Designing a nanobody against yippee-like 1

How does a binder cover greasy side chains while satisfying the polar groups around them? That was the problem posed by this site on protein yippee-like 1 isoform X1, from Erythranthe guttata. Its strands offered Y37, V42, Y80, F82 and M98, interspersed with loops and bordered by the acids E61, E64, D100 and E103. Nothing was measured: every structure was computed, and every binding outcome inferred from those predictions.

Target sequence: MEGPSLVCYEQNKDTRFFVCRHCKTHLSLYSEMLYRYPTSHVAIFGSMVNVDLLSDKHPIEPGETSAAAFCINCESQVGYKFIALRLETYALKTGRFMVDTSELLFWNGNHMVYADSGVPVQNA

Starting nanobody: QVQLQESGGGLVQPGGSLRLSCAASGSTRWILDFGWYRQPPGKQREWVATITIFGKIDYADSVKGRFAISRDNAKNTVYLQMNDLKPEDTAVYYCNAEGFEGESWGQGTQVTVSS

Predicted complex (target, then binder):
Amino acid sequence: MEGPSLVCYEQNKDTRFFVCRHCKTHLSLYSEMLYRYPTSHVAIFGSMVNVDLLSDKHPIEPGETSAAAFCINCESQVGYKFIALRLETYALKTGRFMVDTSELLFWNGNHMVYADSGVPVQNA
Amino acid sequence: QVQLQESGGGLVQPGGSLRLSCAASGSTRWILDFGWYRQPPGKQREWVATITIFGKIDYADSVKGRFAISRDNAKNTVYLQMNDLKPEDTAVYYCNAEGFEGESWGQGTQVTVSS
């Protein structure tokens, strides 16, 4: 691969991280997940790796902007990065990511599982 | 602080169609999902459909292929297109919105499917 170097986490019993559901590219550590909203399939992450950003062409609120975040390997959208916020909250802060957890798998130290359900991925 | 107002309910014959709307007002920043629920006469409220801020959609099995949920984030409005309506679809339909600070419910709109 001639593109930028991908960040890869160690995969062992002591590590916990999220990967792209479609191509298994590593995206963030478990310790970077700050808040979860399970019914909405949303989590707030402090940082992500191996993502490209595309400026939001149609901001959701006046005076606020976000950038769509895509897996750099398969180009699946994984969420948004908050770029400029009119009003910050405990969860909603500039620089954080709002992530679609339905786009993630999770390494739990023993198995790769679907991030939303915790069900082990079968027939990898 | 989010206020939800449903509209579009009414009386329709079996096989007919209705389009429900739900407008959100108040603190409408970053609504994470909208949902539709319904309460048939004498029964508990049941989930119908959800659409997330990412555009991901899910339906109850009883309405798949007949109902379509959509949202317009610029207007903070969610819609439910109901086609091929059946008597068992008779219910009060409620809009729900989930935000970072919790969820909100509308007052409901009556849908009656009757000959």

Numbering ran sequentially along each chain, rather than by an antibody convention. Every mutation was in the nanobody, and each trial built on the current lead, initially this starting design.

Trial 1. Introducing T52N in CDR2 gave no real shift in predicted binding. Threonine had only grazed the target's S40 and H41, whereas asparagine hydrogen-bonded to the S40 backbone. Elsewhere, binder F54 gained target G79 while binder L32 lost target V42, so the changes may have cancelled. The lead stayed.

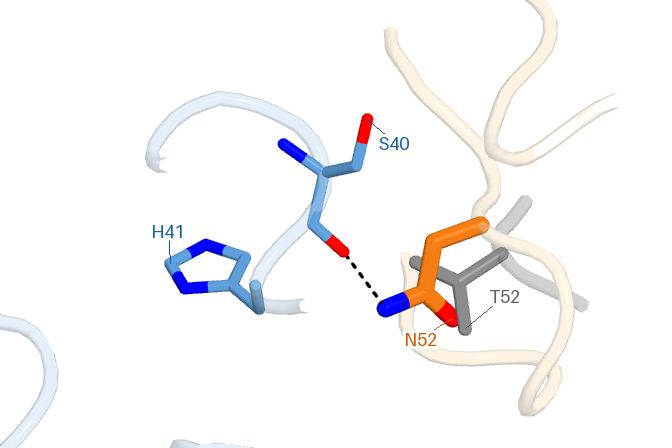
T52N beside target S40 and H41, with the old side chain gray, the new one orange and target residues blue. Dashes in these pictures mark polar contacts in a single prediction; the discussion ignores those that don't recur across predictions.

Trial 2. The prediction for F100W, in CDR3, was weaker binding. Phenylalanine had rested against the target's Y37, I44 and L92. Tryptophan kept all three, added A91 and made a backbone hydrogen bond to Y90. The contacts did not explain the decline, and the mutation was dropped.

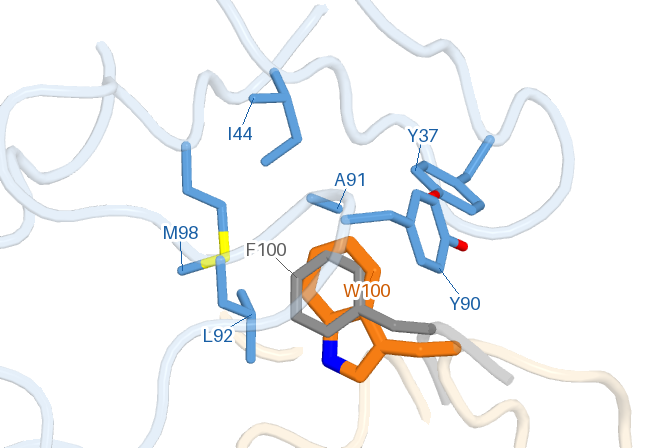
F100W with target Y37, I44, Y90, A91 and L92.

Trial 3. In silico, the affinity of W30I+F100K fell far below the current lead's, and the complex could not be modelled reliably. In CDR1, W30 had covered the target's I60, F82, L92 and M98 and hydrogen-bonded to E64. Isoleucine lacked that breadth and donor, while lysine brought charge to a greasy spot. Either could have been responsible.

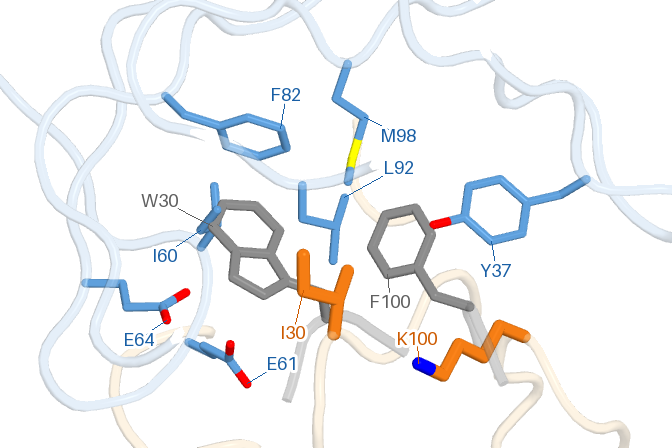
W30I+F100K with target Y37, I60, E64, F82, L92 and M98.

Trial 4. For R29L+F54I, the predicted binding outlook was strongly negative, with no trustworthy placement on the target. R29, in CDR1, had formed a salt bridge with target E64 and a hydrogen bond to the L87 backbone. F54, in CDR2, had lain against the target's V42, Y80, M98, V99 and D100. A charge and an aromatic ring disappeared together, so their costs could not be separated.

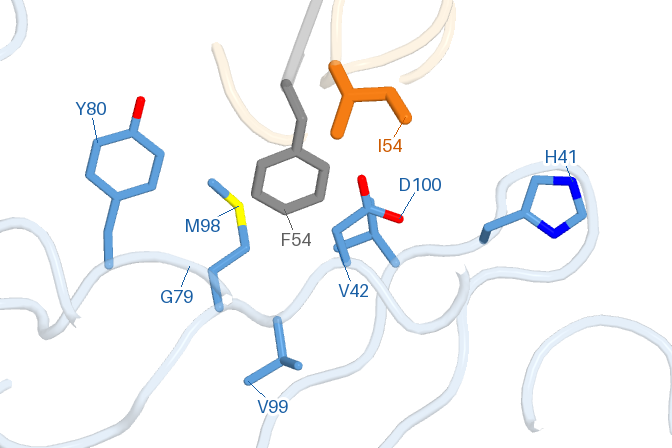
F54I with target V42, Y80, M98, V99 and D100.

Trial 5. As a result of E98V in CDR3, predicted affinity was lost. Glutamate had only brushed the target's T39 and S40, and valine brushed S40 alone. Such faint contacts explained little, though this hydroxyl-bearing loop may have preferred a polar neighbour. E98 stayed.

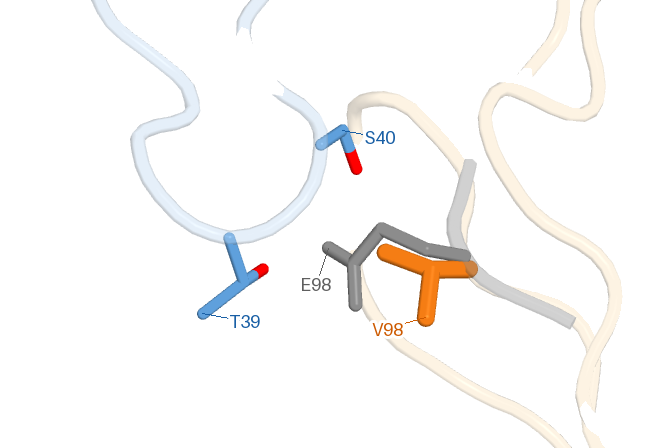
E98V near target T39 and S40.

Trial 6. Introducing R29V+F54L brought a steep decline in predicted binding and left the binding geometry uncertain. Valine could not replace arginine's salt bridge to target E64, and leucine offered no flat ring to the patch around target Y80. Both were plausible causes.

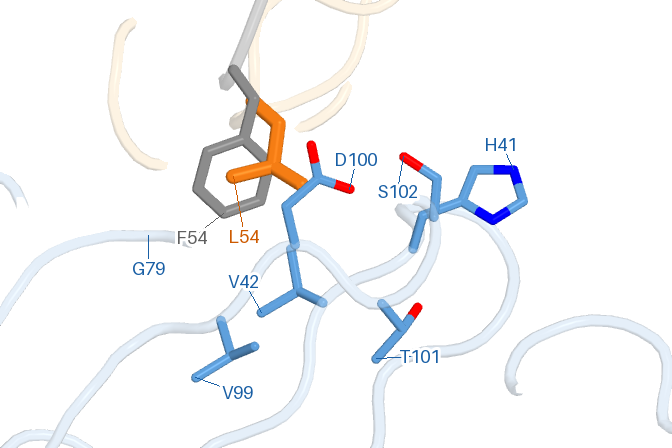
F54L, laid onto the earlier design's pose, near target V42, G79, V99 and D100.

Trial 7. T52I was predicted to weaken binding greatly. Isoleucine pressed against target S40, which threonine had scarcely reached, and binder D33 lost its packing on that serine. Since asparagine had been tolerated, I inferred that this position needed a polar side chain beside S40. T52 stayed.

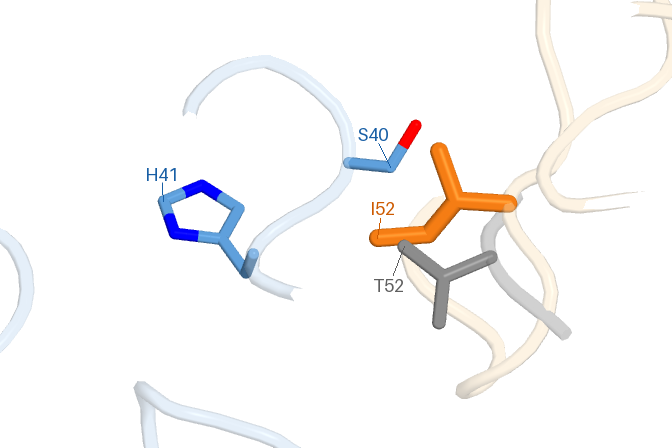
T52I beside target S40 and H41.

Trial 8. In silico, R29I+F54L bound far more weakly than the current lead, with no dependable complex to inspect. Again, the charge facing target E64 and the ring against target Y80 were both gone. Changing the aliphatic residue at binder position 29 rescued nothing.

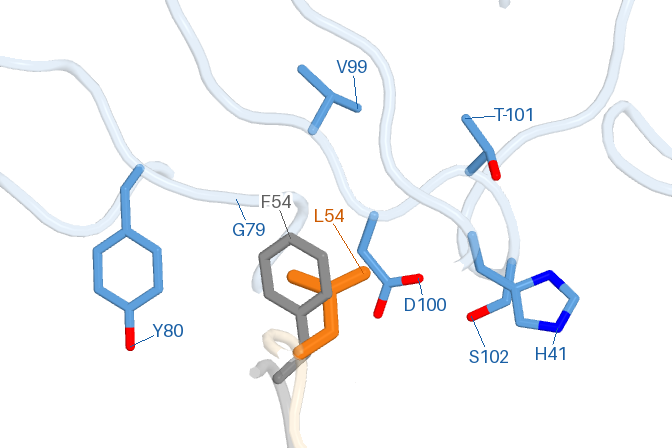
F54L, overlaid on the earlier design's pose, near target G79, Y80, V99 and D100.

Trial 9. For D58R, in CDR2, the predicted binding outlook was positive. Aspartate had made no lasting contact with the target. Arginine hydrogen-bonded to the backbone of target T39 and lay against H41, so its length and donor groups probably extended the interface. This variant became the current lead.

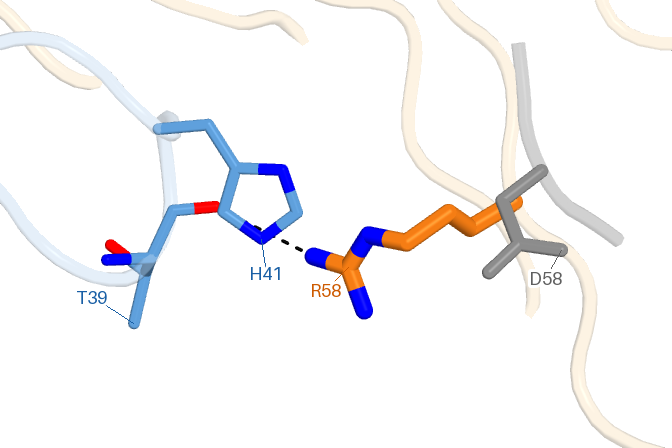
D58R with target T39 and H41.

Trial 10. With F54L+F100G, much of the predicted affinity was lost, and no reliable binding arrangement emerged. The mutations removed one ring from the target's Y80 patch and another from its Y37 and L92 patch. Glycine may also have loosened CDR3. Neither mutation was kept.

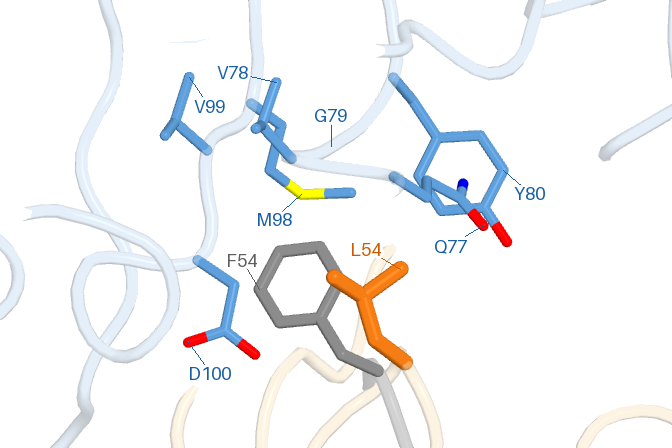
F54L with target G79, Y80, M98, V99 and D100.

Trial 11. Introducing F100S lowered predicted binding. Serine retained target L92 and made a backbone hydrogen bond to Y37, but gave up packing on Y37, I44 and A91. Despite some new packing elsewhere, the hydrogen bonds from binder W30 to target E64 and from binder R58 to target T39 vanished. Those losses may have outweighed the gains, and the lead stayed.

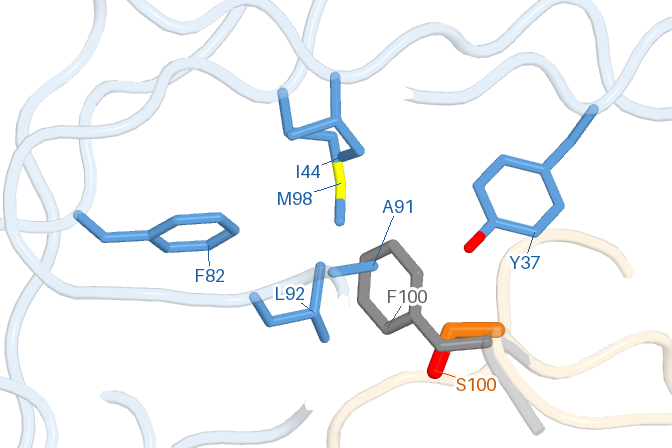
F100S with target Y37, I44, A91 and L92.

Trial 12. D33S+F100P was predicted to strengthen binding. In CDR1, S33 preserved aspartate's hydrogen bond and packing with target S40, without the charge. Proline, like serine before it, touched target L92 and bonded through its backbone to Y37. Binder L32, F54 and E98 gained packing on target M98, G79 and Y37, respectively. Proline may have stiffened CDR3, but neither mutation was tested alone. Both joined R58 in the current lead.

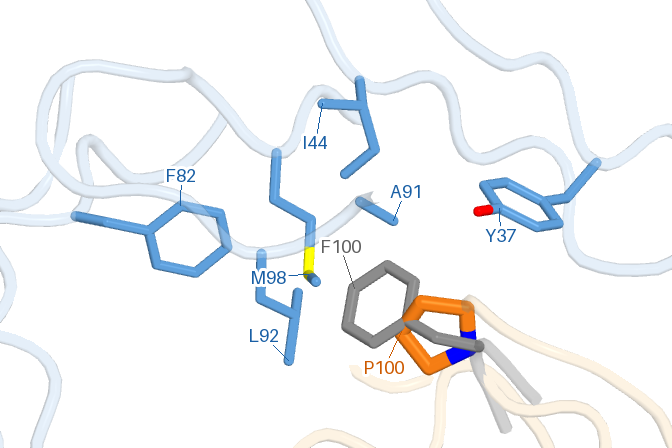
F100P with target Y37, I44, A91 and L92.

Trial 13. In silico, the affinity of K56S declined relative to the current lead. This CDR2 lysine had formed salt bridges with the target's D100 and E103 and a hydrogen bond to S102. Short, neutral serine barely reached D100 and S102, and binder R29 and W30 each lost a contact too. The acidic edge apparently wanted a long cation, so K56 stayed.

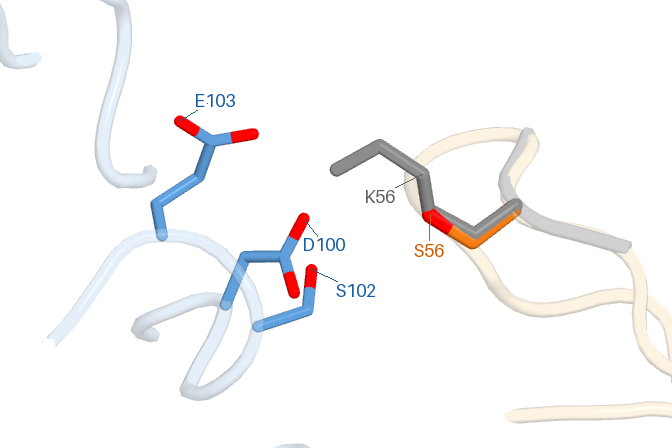
K56S with target D100, S102 and E103.

Trial 14. For W30Y+G99T, the predicted binding outlook was neutral. Tyrosine kept tryptophan's hydrophobic partners and its hydrogen bond to target E64, and added contacts with E61. In CDR3, threonine skimmed target Y37 as glycine had, while binder E101 let go of target T89. Another hydrogen-bonding aromatic thus seemed acceptable at position 30, at least in this pairing. The lead was unchanged.

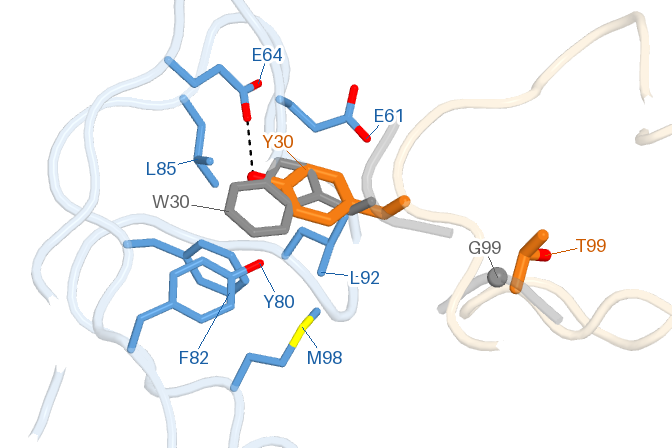
W30Y+G99T with target E61, E64, F82, L92 and M98.

Trial 15. As a result of R29N+P100R, predicted affinity dropped sharply. N29 touched only target I60, while R100 took over the former R29 bonds to target E64 and the L87 backbone. Meanwhile, binder L32, I53 and F54 all lost target M98. Relocating the arginine may have disturbed this hydrophobic centre, though neither mutation could be blamed alone.

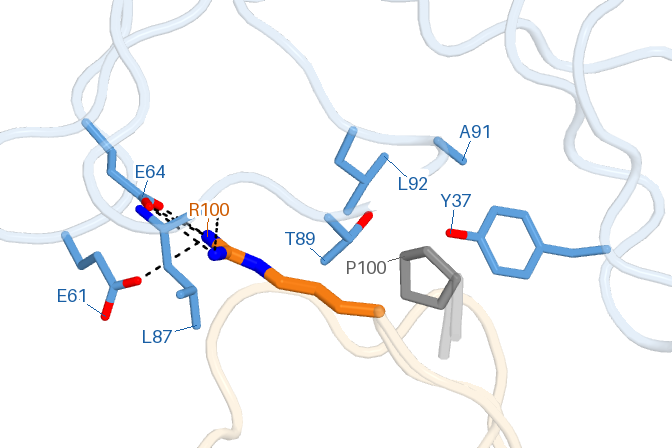
P100R with target Y37, E64, L87 and L92.

Trial 16. Introducing P100L left predicted binding about the same. Leucine kept proline's contacts with target Y37 and L92, adding packing on Y37 and a backbone hydrogen bond to Y90. Proline's rigidity therefore seemed dispensable, and extra contacts again brought no clear gain. P100 stayed.

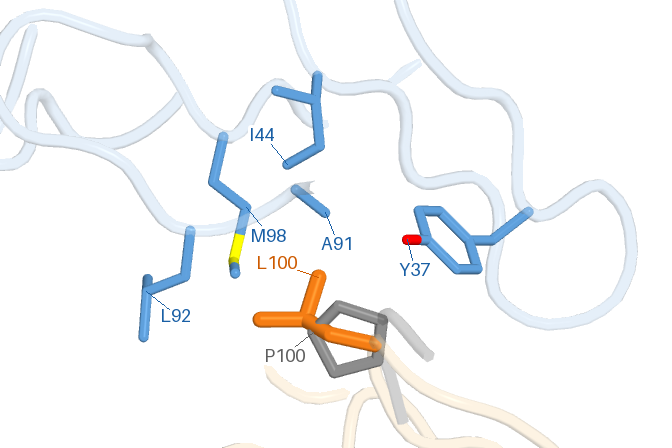
P100L with target Y37, I44, A91 and L92.

The best design came from trial 12 and carried D33S+D58R+F100P. It was predicted to bind far better than the start, with a confidently modelled interface.

Final nanobody: QVQLQESGGGLVQPGGSLRLSCAASGSTRWILSFGWYRQPPGKQREWVATITIFGKIRYADSVKGRFAISRDNAKNTVYLQMNDLKPEDTAVYYCNAEGPEGESWGQGTQVTVSS

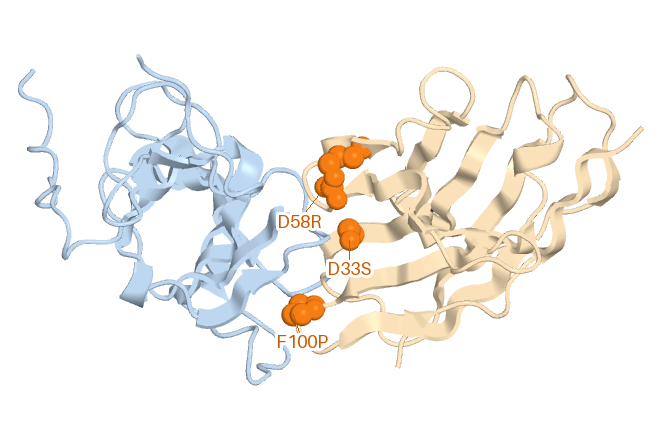
The final complex, with the target pale blue, the binder pale orange and side chains differing from the start as orange spheres.

So what did this target want? The predictions favored aromatics at binder positions 30 and 54, covering the target's F82, Y80 and M98 with support from binder L32 and I53. They favored long cations around that centre: binder R29 facing target E64, K56 facing D100 and E103, and R58 reaching T39 and H41. The evidence for positions 29, 30 and 54 came only from paired mutations.

Beside target S40, the models preferred polar residues at binder positions 52 and 98, and accepted serine or aspartate at 33. At binder position 100, near target Y37 and L92, proline and leucine did equally well alongside S33, whereas tryptophan and serine had each done worse than phenylalanine. The predictions argued against greasy side chains next to S40, against trading away the cations and rings, and against assuming that more contacts meant tighter binding.